User: This site on a Bacillus DUF3892 domain-containing protein mixes exposed hydrophobic side chains with amides and positive charges. How can an 83-residue minibinder cover the greasy parts while giving the polar groups partners as good as water?

The target is: MEVEYLVGVQKNAFGEIMNFQTSSGRIISYRKAVQEIEDGLLSGYDLIPSHQSLPRIHAINMDNGLMNELPPF

The starting binder is: SKESAIRIFLKKLRDAIAKQLERQGIDVDKAKNLIIDLALNVVKDMQKDYPIMGASEVPLLDENGKPVKVSFKDIIKIAKEKL

Structure prediction before any mutation:
């Protein structure tokens, strides 16, 4: 079973990420992406605690690490 | 309009799913029910995310680029329509 990474984002009207696309092409919600990072299915990410919301996903090996810079779908 | 915002969102979601299935060698004309089921699963997972963020409606962009808030009930209803 191969470890995956995030390749795309789908955002709402206010630019908040609703869904990701994985390297295998799966589309998963934000909470599912957090779960898969915790489970080790998605590699190369930190979870940063966020005020009164889901943790922020940060890419370890990117200059700014921001998920909102991924290609939109 | 609210309906157009939902249809734009769902088209993008279904198109991404269809591309993934095509890359796997699946004939998407024969997989319409699978595409609908996968899109429904994504929307239902999003619905679980929104109470955590303190919101019960989704702000989507309509056909004019205007933000409109839509309910998950309406998104799910339209998502069940055949492609």
């Amino acid at each position: 079973m191969e470890v995956e990474y995030l390749v795309g984002v789908q955002k709402n009207a206010f630019g908040e990420i609703m869904n990701f696309q994985t390297s295998s092409g799966r589309i998963i919600s934000y909470r599912k992406a957090v779960q898969e990072i915790e489970d080790g299915l998605l590699s190369g990410y930190d979870l940063i605690p966020s005020h009164q919301s889901l943790p922020r996903i940060h890419a370890i090996n990117m200059d700014n690490g921001l998920m909102n810079e991924l290609p939109p779908f | 309009s609210k309906e157009s915002a939902i249809r734009i969102f769902l088209k993008k979601l279904r198109d991404a799913i269809a591309k993934q299935l095509e890359r796997q060698g699946i004939d998407v004309d024969k997989a319409k029910n699978l595409i609908i089921d996968l899109a429904l699963n994504v929307v239902k997972d999003m619905q679980k995310d929104y109470p955590i963020m303190g919101a019960s409606e989704v702000p989507l962009l309509d056909e004019n680029g205007k933000p409109v808030k839509v309910s998950f009930k309406d998104i799910i209803k339209i998502a069940k329509e055949k492609l």

Model: It has to match both shape and chemistry, here using two helices and two strands. All structures and binding outcomes are computed predictions of the interface, with no experiment behind them. Each step mutates the reference, meaning the best binder so far, and residues are the binder's unless assigned to the target.

User: Does the L38→K/K48→E/S56→D variant lose affinity for the target?

Model: Yes, predicted affinity falls sharply. In the reference, L38 on helix 2 and S56 in a loop make no lasting contact, while K48 on helix 2 grazes target R31. The variant has no reliable bound arrangement, which these sparse contacts do not explain.

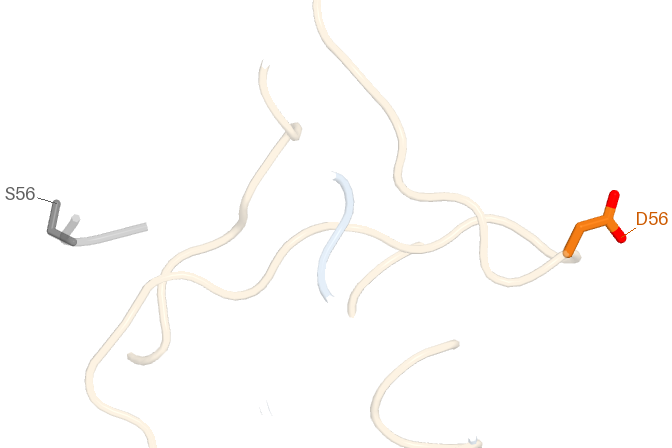
S56→D is overlaid on the reference pose, old side chain gray and new orange, with no target residue (blue in close-ups) near enough to draw. Here and below, any dashes link polar atoms that lie close in one sampled model; a bond that most other predictions lack is treated as absent in the text.

User: Would you keep F9→Y/K12→S/L13→F or drop it?

Model: Drop it; modelled binding suffers badly. On helix 1, F9 rests against target Q10 and M18, K12 brushes target Q10, and L13 covers target I27. No convincing complex remains. An added hydroxyl and a bulky ring may crowd this face, but their effects cannot be separated.

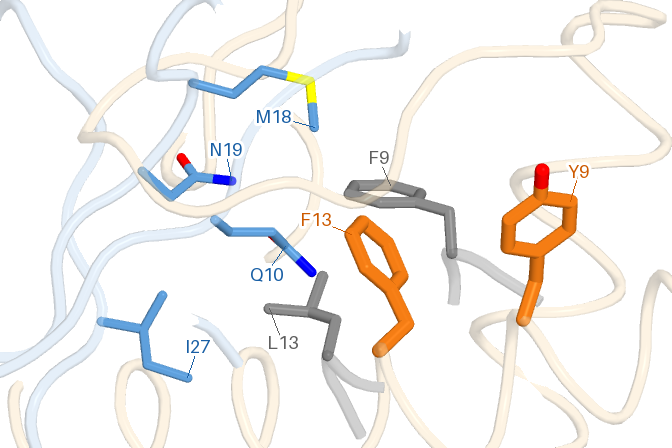
F9→Y and L13→F are overlaid on the reference pose beside target Q10, M18, N19 and I27.

User: Will F9→W/L13→I/D49→N let the binder engage the target more strongly?

Model: No, far less strongly in the prediction, with no settled placement. D49 on helix 2 originally hydrogen-bonds to target S29 and the backbone of target Y30 and R31. Asparagine gives up the charge and swaps an acceptor for a donor, plausibly weakening that network, while the other mutations reshape helix 1's hydrophobic face.

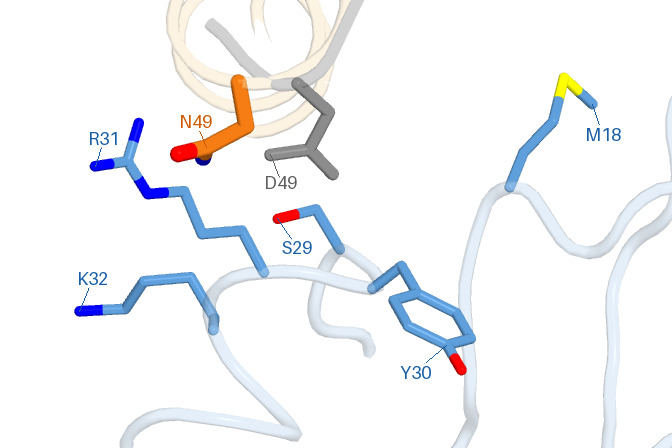
D49→N is overlaid on the reference pose near target S29, Y30 and R31.

User: Is the binder worse than the reference after I52→S/P59→E?

Model: Yes, it is predicted to bind worse. I52 on helix 2 lies against target R31 and L54, and the smaller serine holds neither. On strand 1, E59 keeps proline's backbone hydrogen bond to target A13 and its contact with target F14, but leaves target N12. D49 also loses its bond to target Y30.

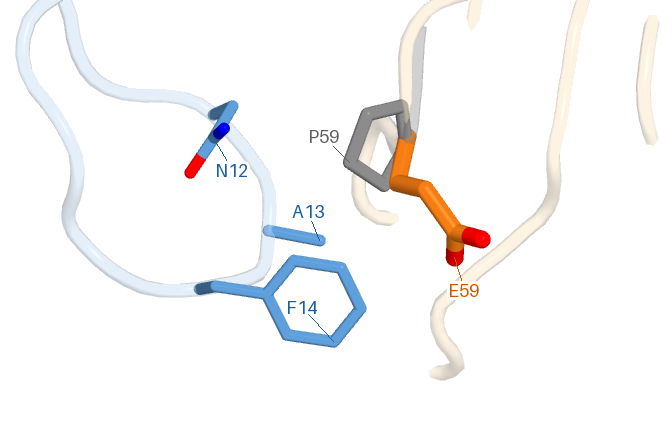
P59→E is shown with target N12, A13 and F14.

User: Does L13→E/A16→K cost affinity?

Model: Yes, the computed loss is large, and the binder's placement becomes uncertain. L13 and A16 on helix 1 normally meet target I27 and F73, respectively. Charged groups there would probably shed water with little compensation from those nonpolar partners.

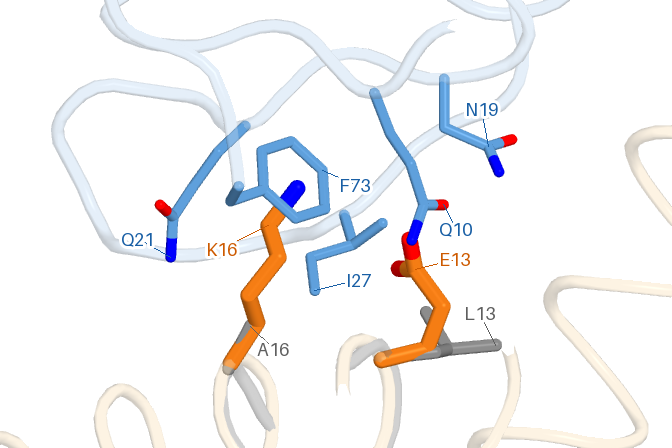
L13→E and A16→K are overlaid on the reference pose near target Q10, I27 and F73.

User: Is F9→L/D49→R/L60→W one to keep or drop?

Model: Drop it; expected binding is much weaker, with no dependable docking. F9 and strand 1's L60 both touch target M18 in the reference, so its cover changes in two places. Arginine at 49 would also bring positive charge toward target R31, a likely repulsion.

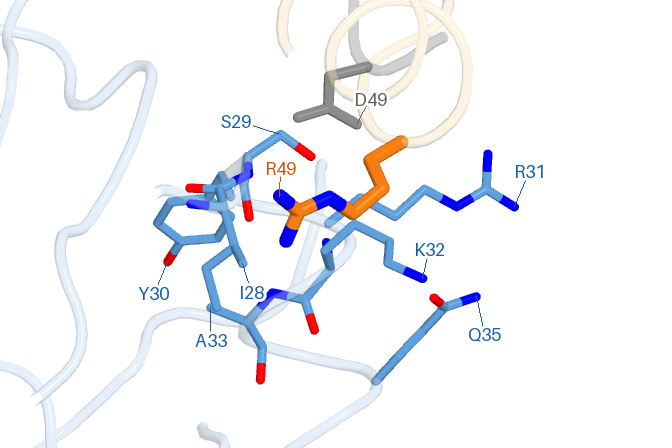
D49→R is overlaid on the reference pose near target S29, Y30, R31 and K32.

User: Will K12→L/Y50→L/P59→G strengthen engagement?

Model: No, predicted engagement is far weaker. L12 skims target Q10 as lysine does, but leucine at 50 on helix 2 cannot make tyrosine's hydrogen bond to target N12. G59 retains the backbone bond to target A13 while losing the packing against target N12 and F14. P67 slips off target A13, and a new bond from R23 to target S23's backbone does not compensate.

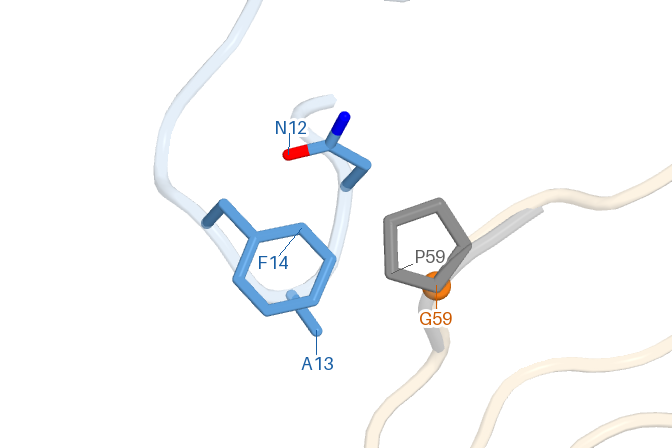
P59→G is shown with target N12, A13 and F14.

User: Does D45→S/P59→V/I78→V make a worse binder than the reference?

Model: Yes, much worse by prediction, and no credible complex emerges. D45 on helix 2 originally leans on target K32, P59 fits against target N12 and F14, and I78 on helix 3 has no stable target partner. Either interface packing or the binder's own fold could be suffering.

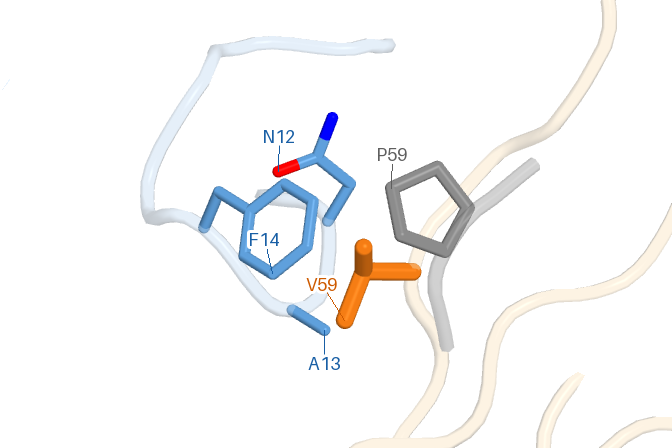
P59→V is overlaid on the reference pose beside target N12, A13 and F14.

User: Does the K12→P/Y50→L/L60→K variant lose affinity?

Model: Yes, modelled affinity drops steeply, leaving no clear binding mode. Proline lacks the backbone NH a helix needs and may distort helix 1. The mutations also remove the hydroxyl that Y50 offers target N12 and put a charge where L60 meets target M18.

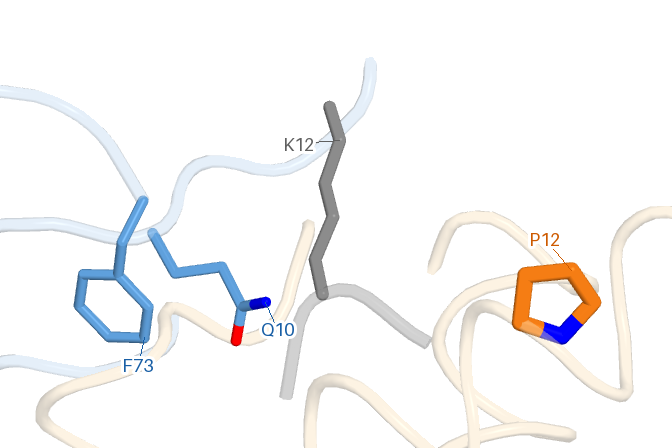
K12→P is overlaid on the reference pose near target Q10 and F73.

User: Would you keep I17→Y/M46→F/Y50→F?

Model: Drop it; predicted binding suffers greatly and the docking is unreliable. In the reference, I17 on helix 1 just reaches target I27, and M46 on helix 2 nestles against target M18 and N19. A rigid ring may fit less well than flexible methionine, and F50 cannot hydrogen-bond to target N12.

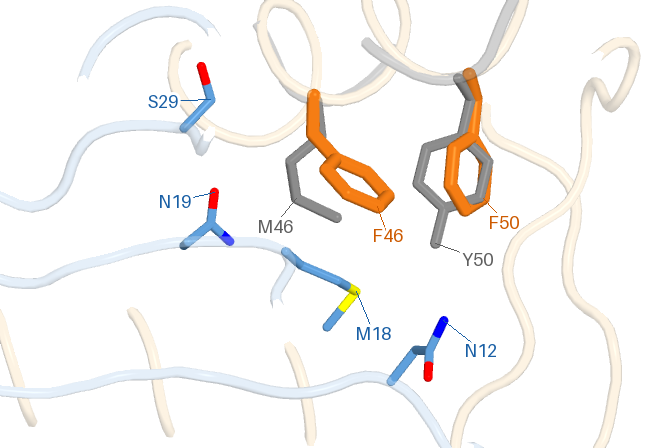
M46→F and Y50→F are shown with target N12, M18, N19 and S29.

User: Will Q20→A/M46→L/D49→Y give a stronger hold?

Model: No, the computed hold is far weaker, without a trustworthy pose. Alanine shortens the helix 1 side chain that reaches target G25, and leucine adds a branch beside target M18 and N19. Tyrosine probably cannot reproduce D49's compact hydrogen-bond network, though any of the three may contribute.

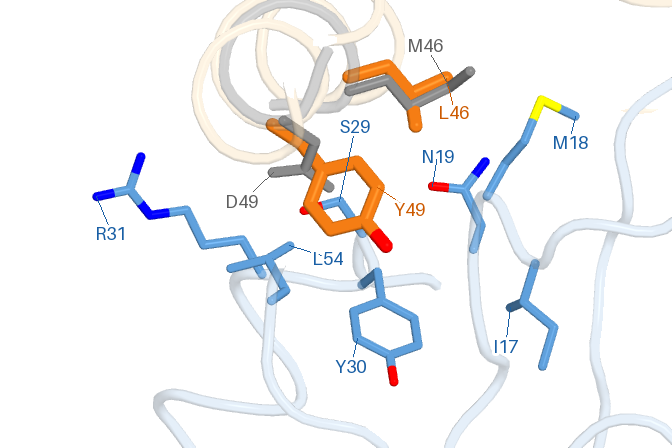
M46→L and D49→Y are overlaid on the reference pose near target M18, N19, S29 and R31.

User: Is the binder worse after L38→K/K48→E/K69→R?

Model: No, it is predicted to bind better and becomes the reference. Where K48 only grazes target R31, E48 forms a salt bridge, turning like charges into an attractive pair. That is the likeliest cause, since positions 38 and 69 (strand 2) have no lasting target contact before or after. M53 also gains target L54, while P67 leaves target A13.

The first step shares L38→K/K48→E, which casts suspicion on its S56→D, although a benefit from R69 cannot be excluded.

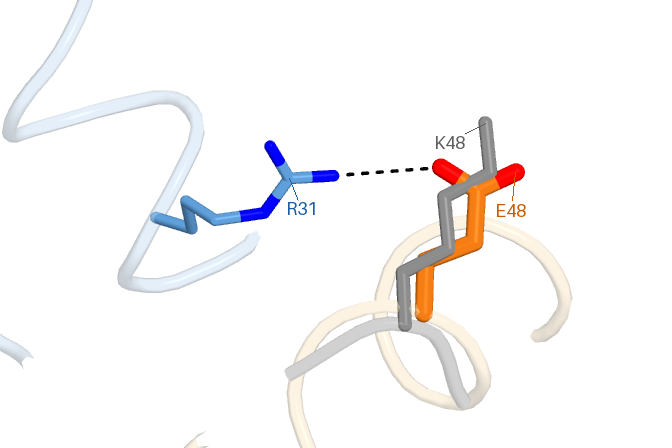
K48→E is shown with target R31.

User: Does adding I52→V/L60→W lose affinity?

Model: Yes, a great deal of predicted affinity is lost. Valine, one carbon smaller, lets go of target R31 and L54. W60 keeps target M18 and adds target N12, and Y50 gains target M18, but F9 loses it. K12 and M53 also part from target F73 and L54, respectively. The large ring may gain local contact at its neighbours' expense.

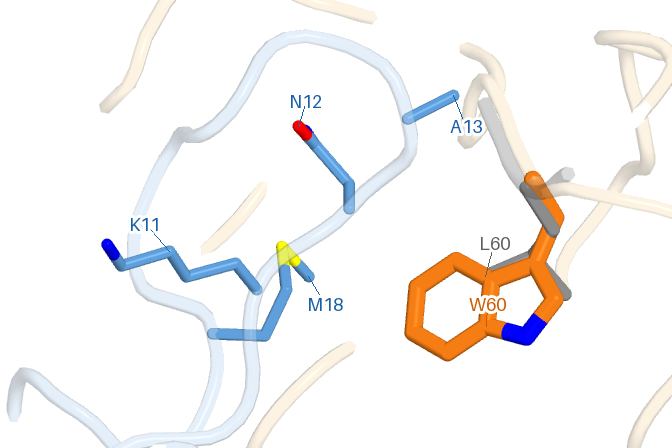
L60→W is shown with target K11, N12, A13 and M18.

User: Would you keep P51→K/A55→L or drop it?

Model: Keep it; modelled binding improves, making this the reference. Neither position 51 on helix 2 nor 55 in the loop holds the target, before or after. Elsewhere, A16 gains target I27 and Y50 regains its hydrogen bond to target N12, while M53 loses target L54. Removing proline might relax the helix beside Y50, but the contacts do not establish that or separate the two mutations.

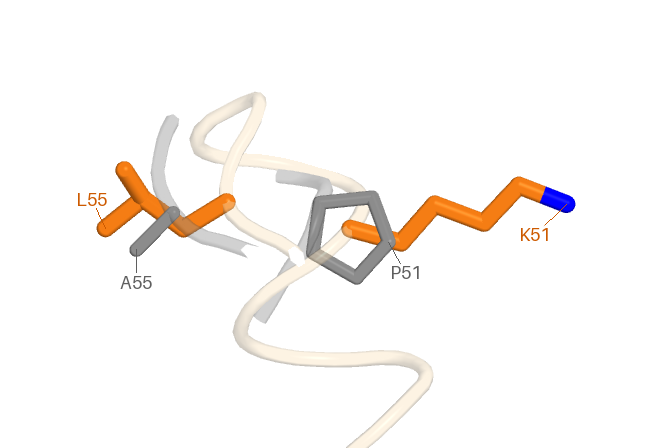
P51→K and A55→L are shown, with no target residue near enough to draw.

User: Will V42→G/D49→K let it engage more strongly?

Model: No, much less strongly by prediction, with no well-defined complex. Glycine removes V42's packing against target I27 and may loosen helix 2. In this reference D49 adds a salt bridge with target R31 to its hydrogen bonds, and lysine reverses the charge that pairing needs.

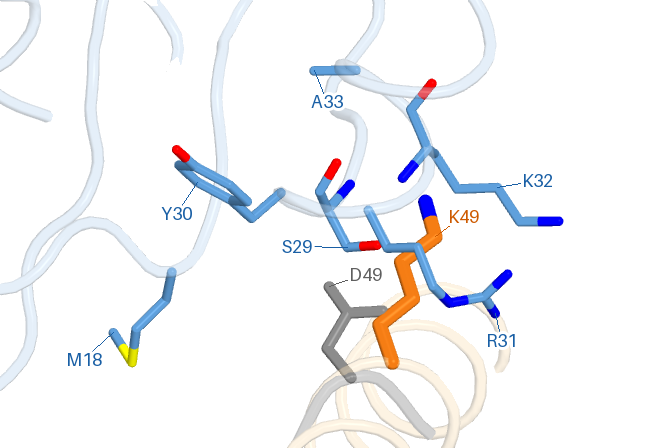
D49→K is overlaid on the reference pose near target S29, Y30, R31 and K32.

User: Is L13→N/I17→W a worse binder than the reference?

Model: Yes, it is expected to bind worse, despite new contacts. N13 trades packing on target I27 for a hydrogen bond to target Q10, and W17 lies against target R26 and I27, where isoleucine hardly reaches. However, A16 loses target F73 and I52 loses target L54. The gains apparently do not repay the lost hydrophobic fit.

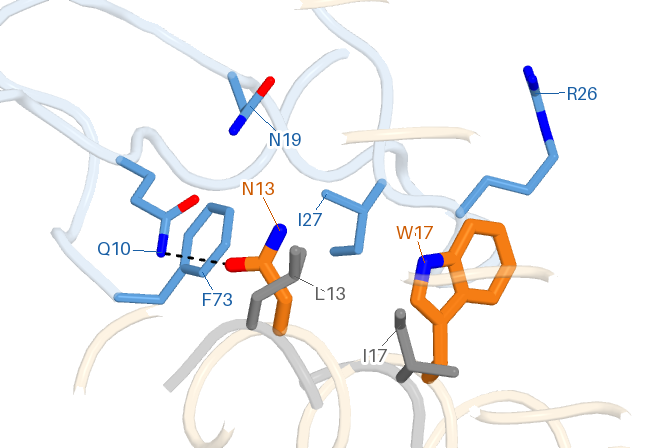
L13→N and I17→W are shown with target Q10, R26, I27 and F73.

User: Does L13→V/D45→N/P59→R give up affinity?

Model: Yes, computed affinity declines. The shorter V13 only brushes target I27 and Q10. N45 still meets target K32, but without a complementary charge. R59 keeps the backbone bond to target A13 and contact with target F14, yet loses target N12. I52 also leaves target L54, and P67 shifts from target F14 to target A13.

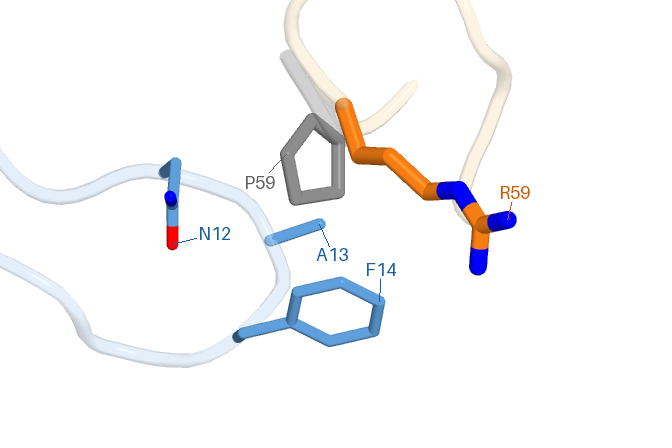
P59→R is shown with target N12, A13 and F14.

User: Should A16→I/D49→V/L61→F be kept or dropped?

Model: Dropped; predicted binding deteriorates severely, and no reliable pose remains. Valine's side chain can make none of D49's polar bonds. Larger residues may also crowd the places where A16 meets target I27 and F73 and where strand 1's L61 meets target A13.

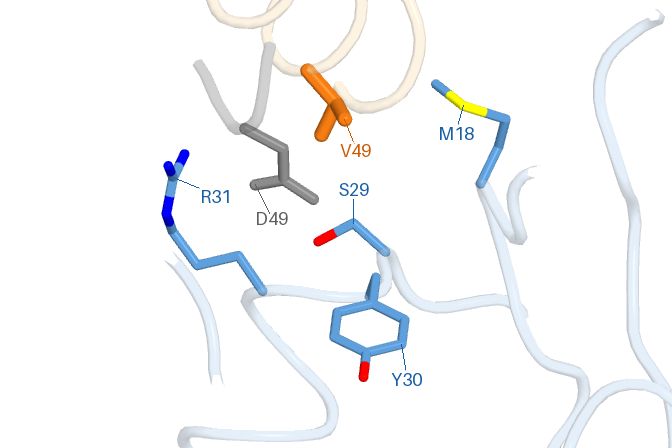
D49→V is shown with target M18, S29, Y30 and R31.

User: Which design is best overall?

Model: The one carrying L38→K/K48→E/P51→K/A55→L/K69→R. Its interface is confidently modelled, and it is predicted to bind far better than the start.

Its sequence is: SKESAIRIFLKKLRDAIAKQLERQGIDVDKAKNLIIDKALNVVKDMQEDYKIMGLSEVPLLDENGKPVRVSFKDIIKIAKEKL

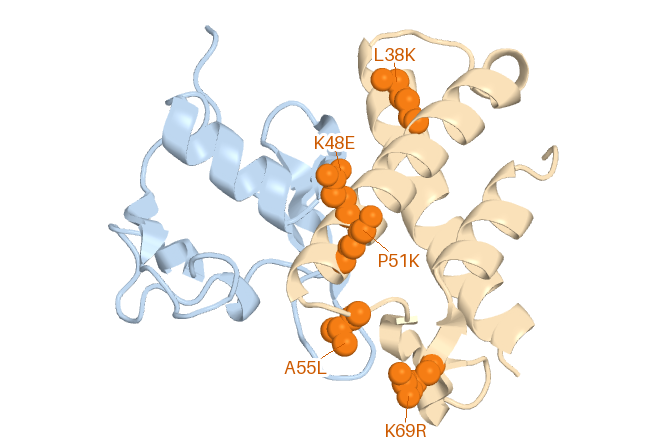
The final complex is shown with the target pale blue, the binder pale orange and the side chains that differ from the start as orange spheres.

User: What does this target want from a binder?

Model: The predictions favor a closely fitted hydrophobic face: F9, M46 and L60 around target M18, L13 and V42 on target I27, a small A16 against target I27 and F73, and I52 long enough to reach target L54.

They also favor precise polar partners. D49 bonds to target S29, Y30 and R31, and every variant replacing it lacks a reliable pose. Y50 supplies a hydroxyl for target N12. Proline at 59 packs against target N12 and F14, whereas glutamate, glycine and arginine keep the backbone bond but lose part or all of that packing.

The predicted gains come from the periphery, in steps that include an acid at 48 near target R31 and removal of proline from helix 2. E48's salt bridge is not among the final model's contacts, however, and because mutations come in groups, each preference is an inference. The predictions argue against positive charge at 49, charges facing the hydrophobic patch, proline or glycine within the contacting helices, and enlarging or trimming side chains that already fit.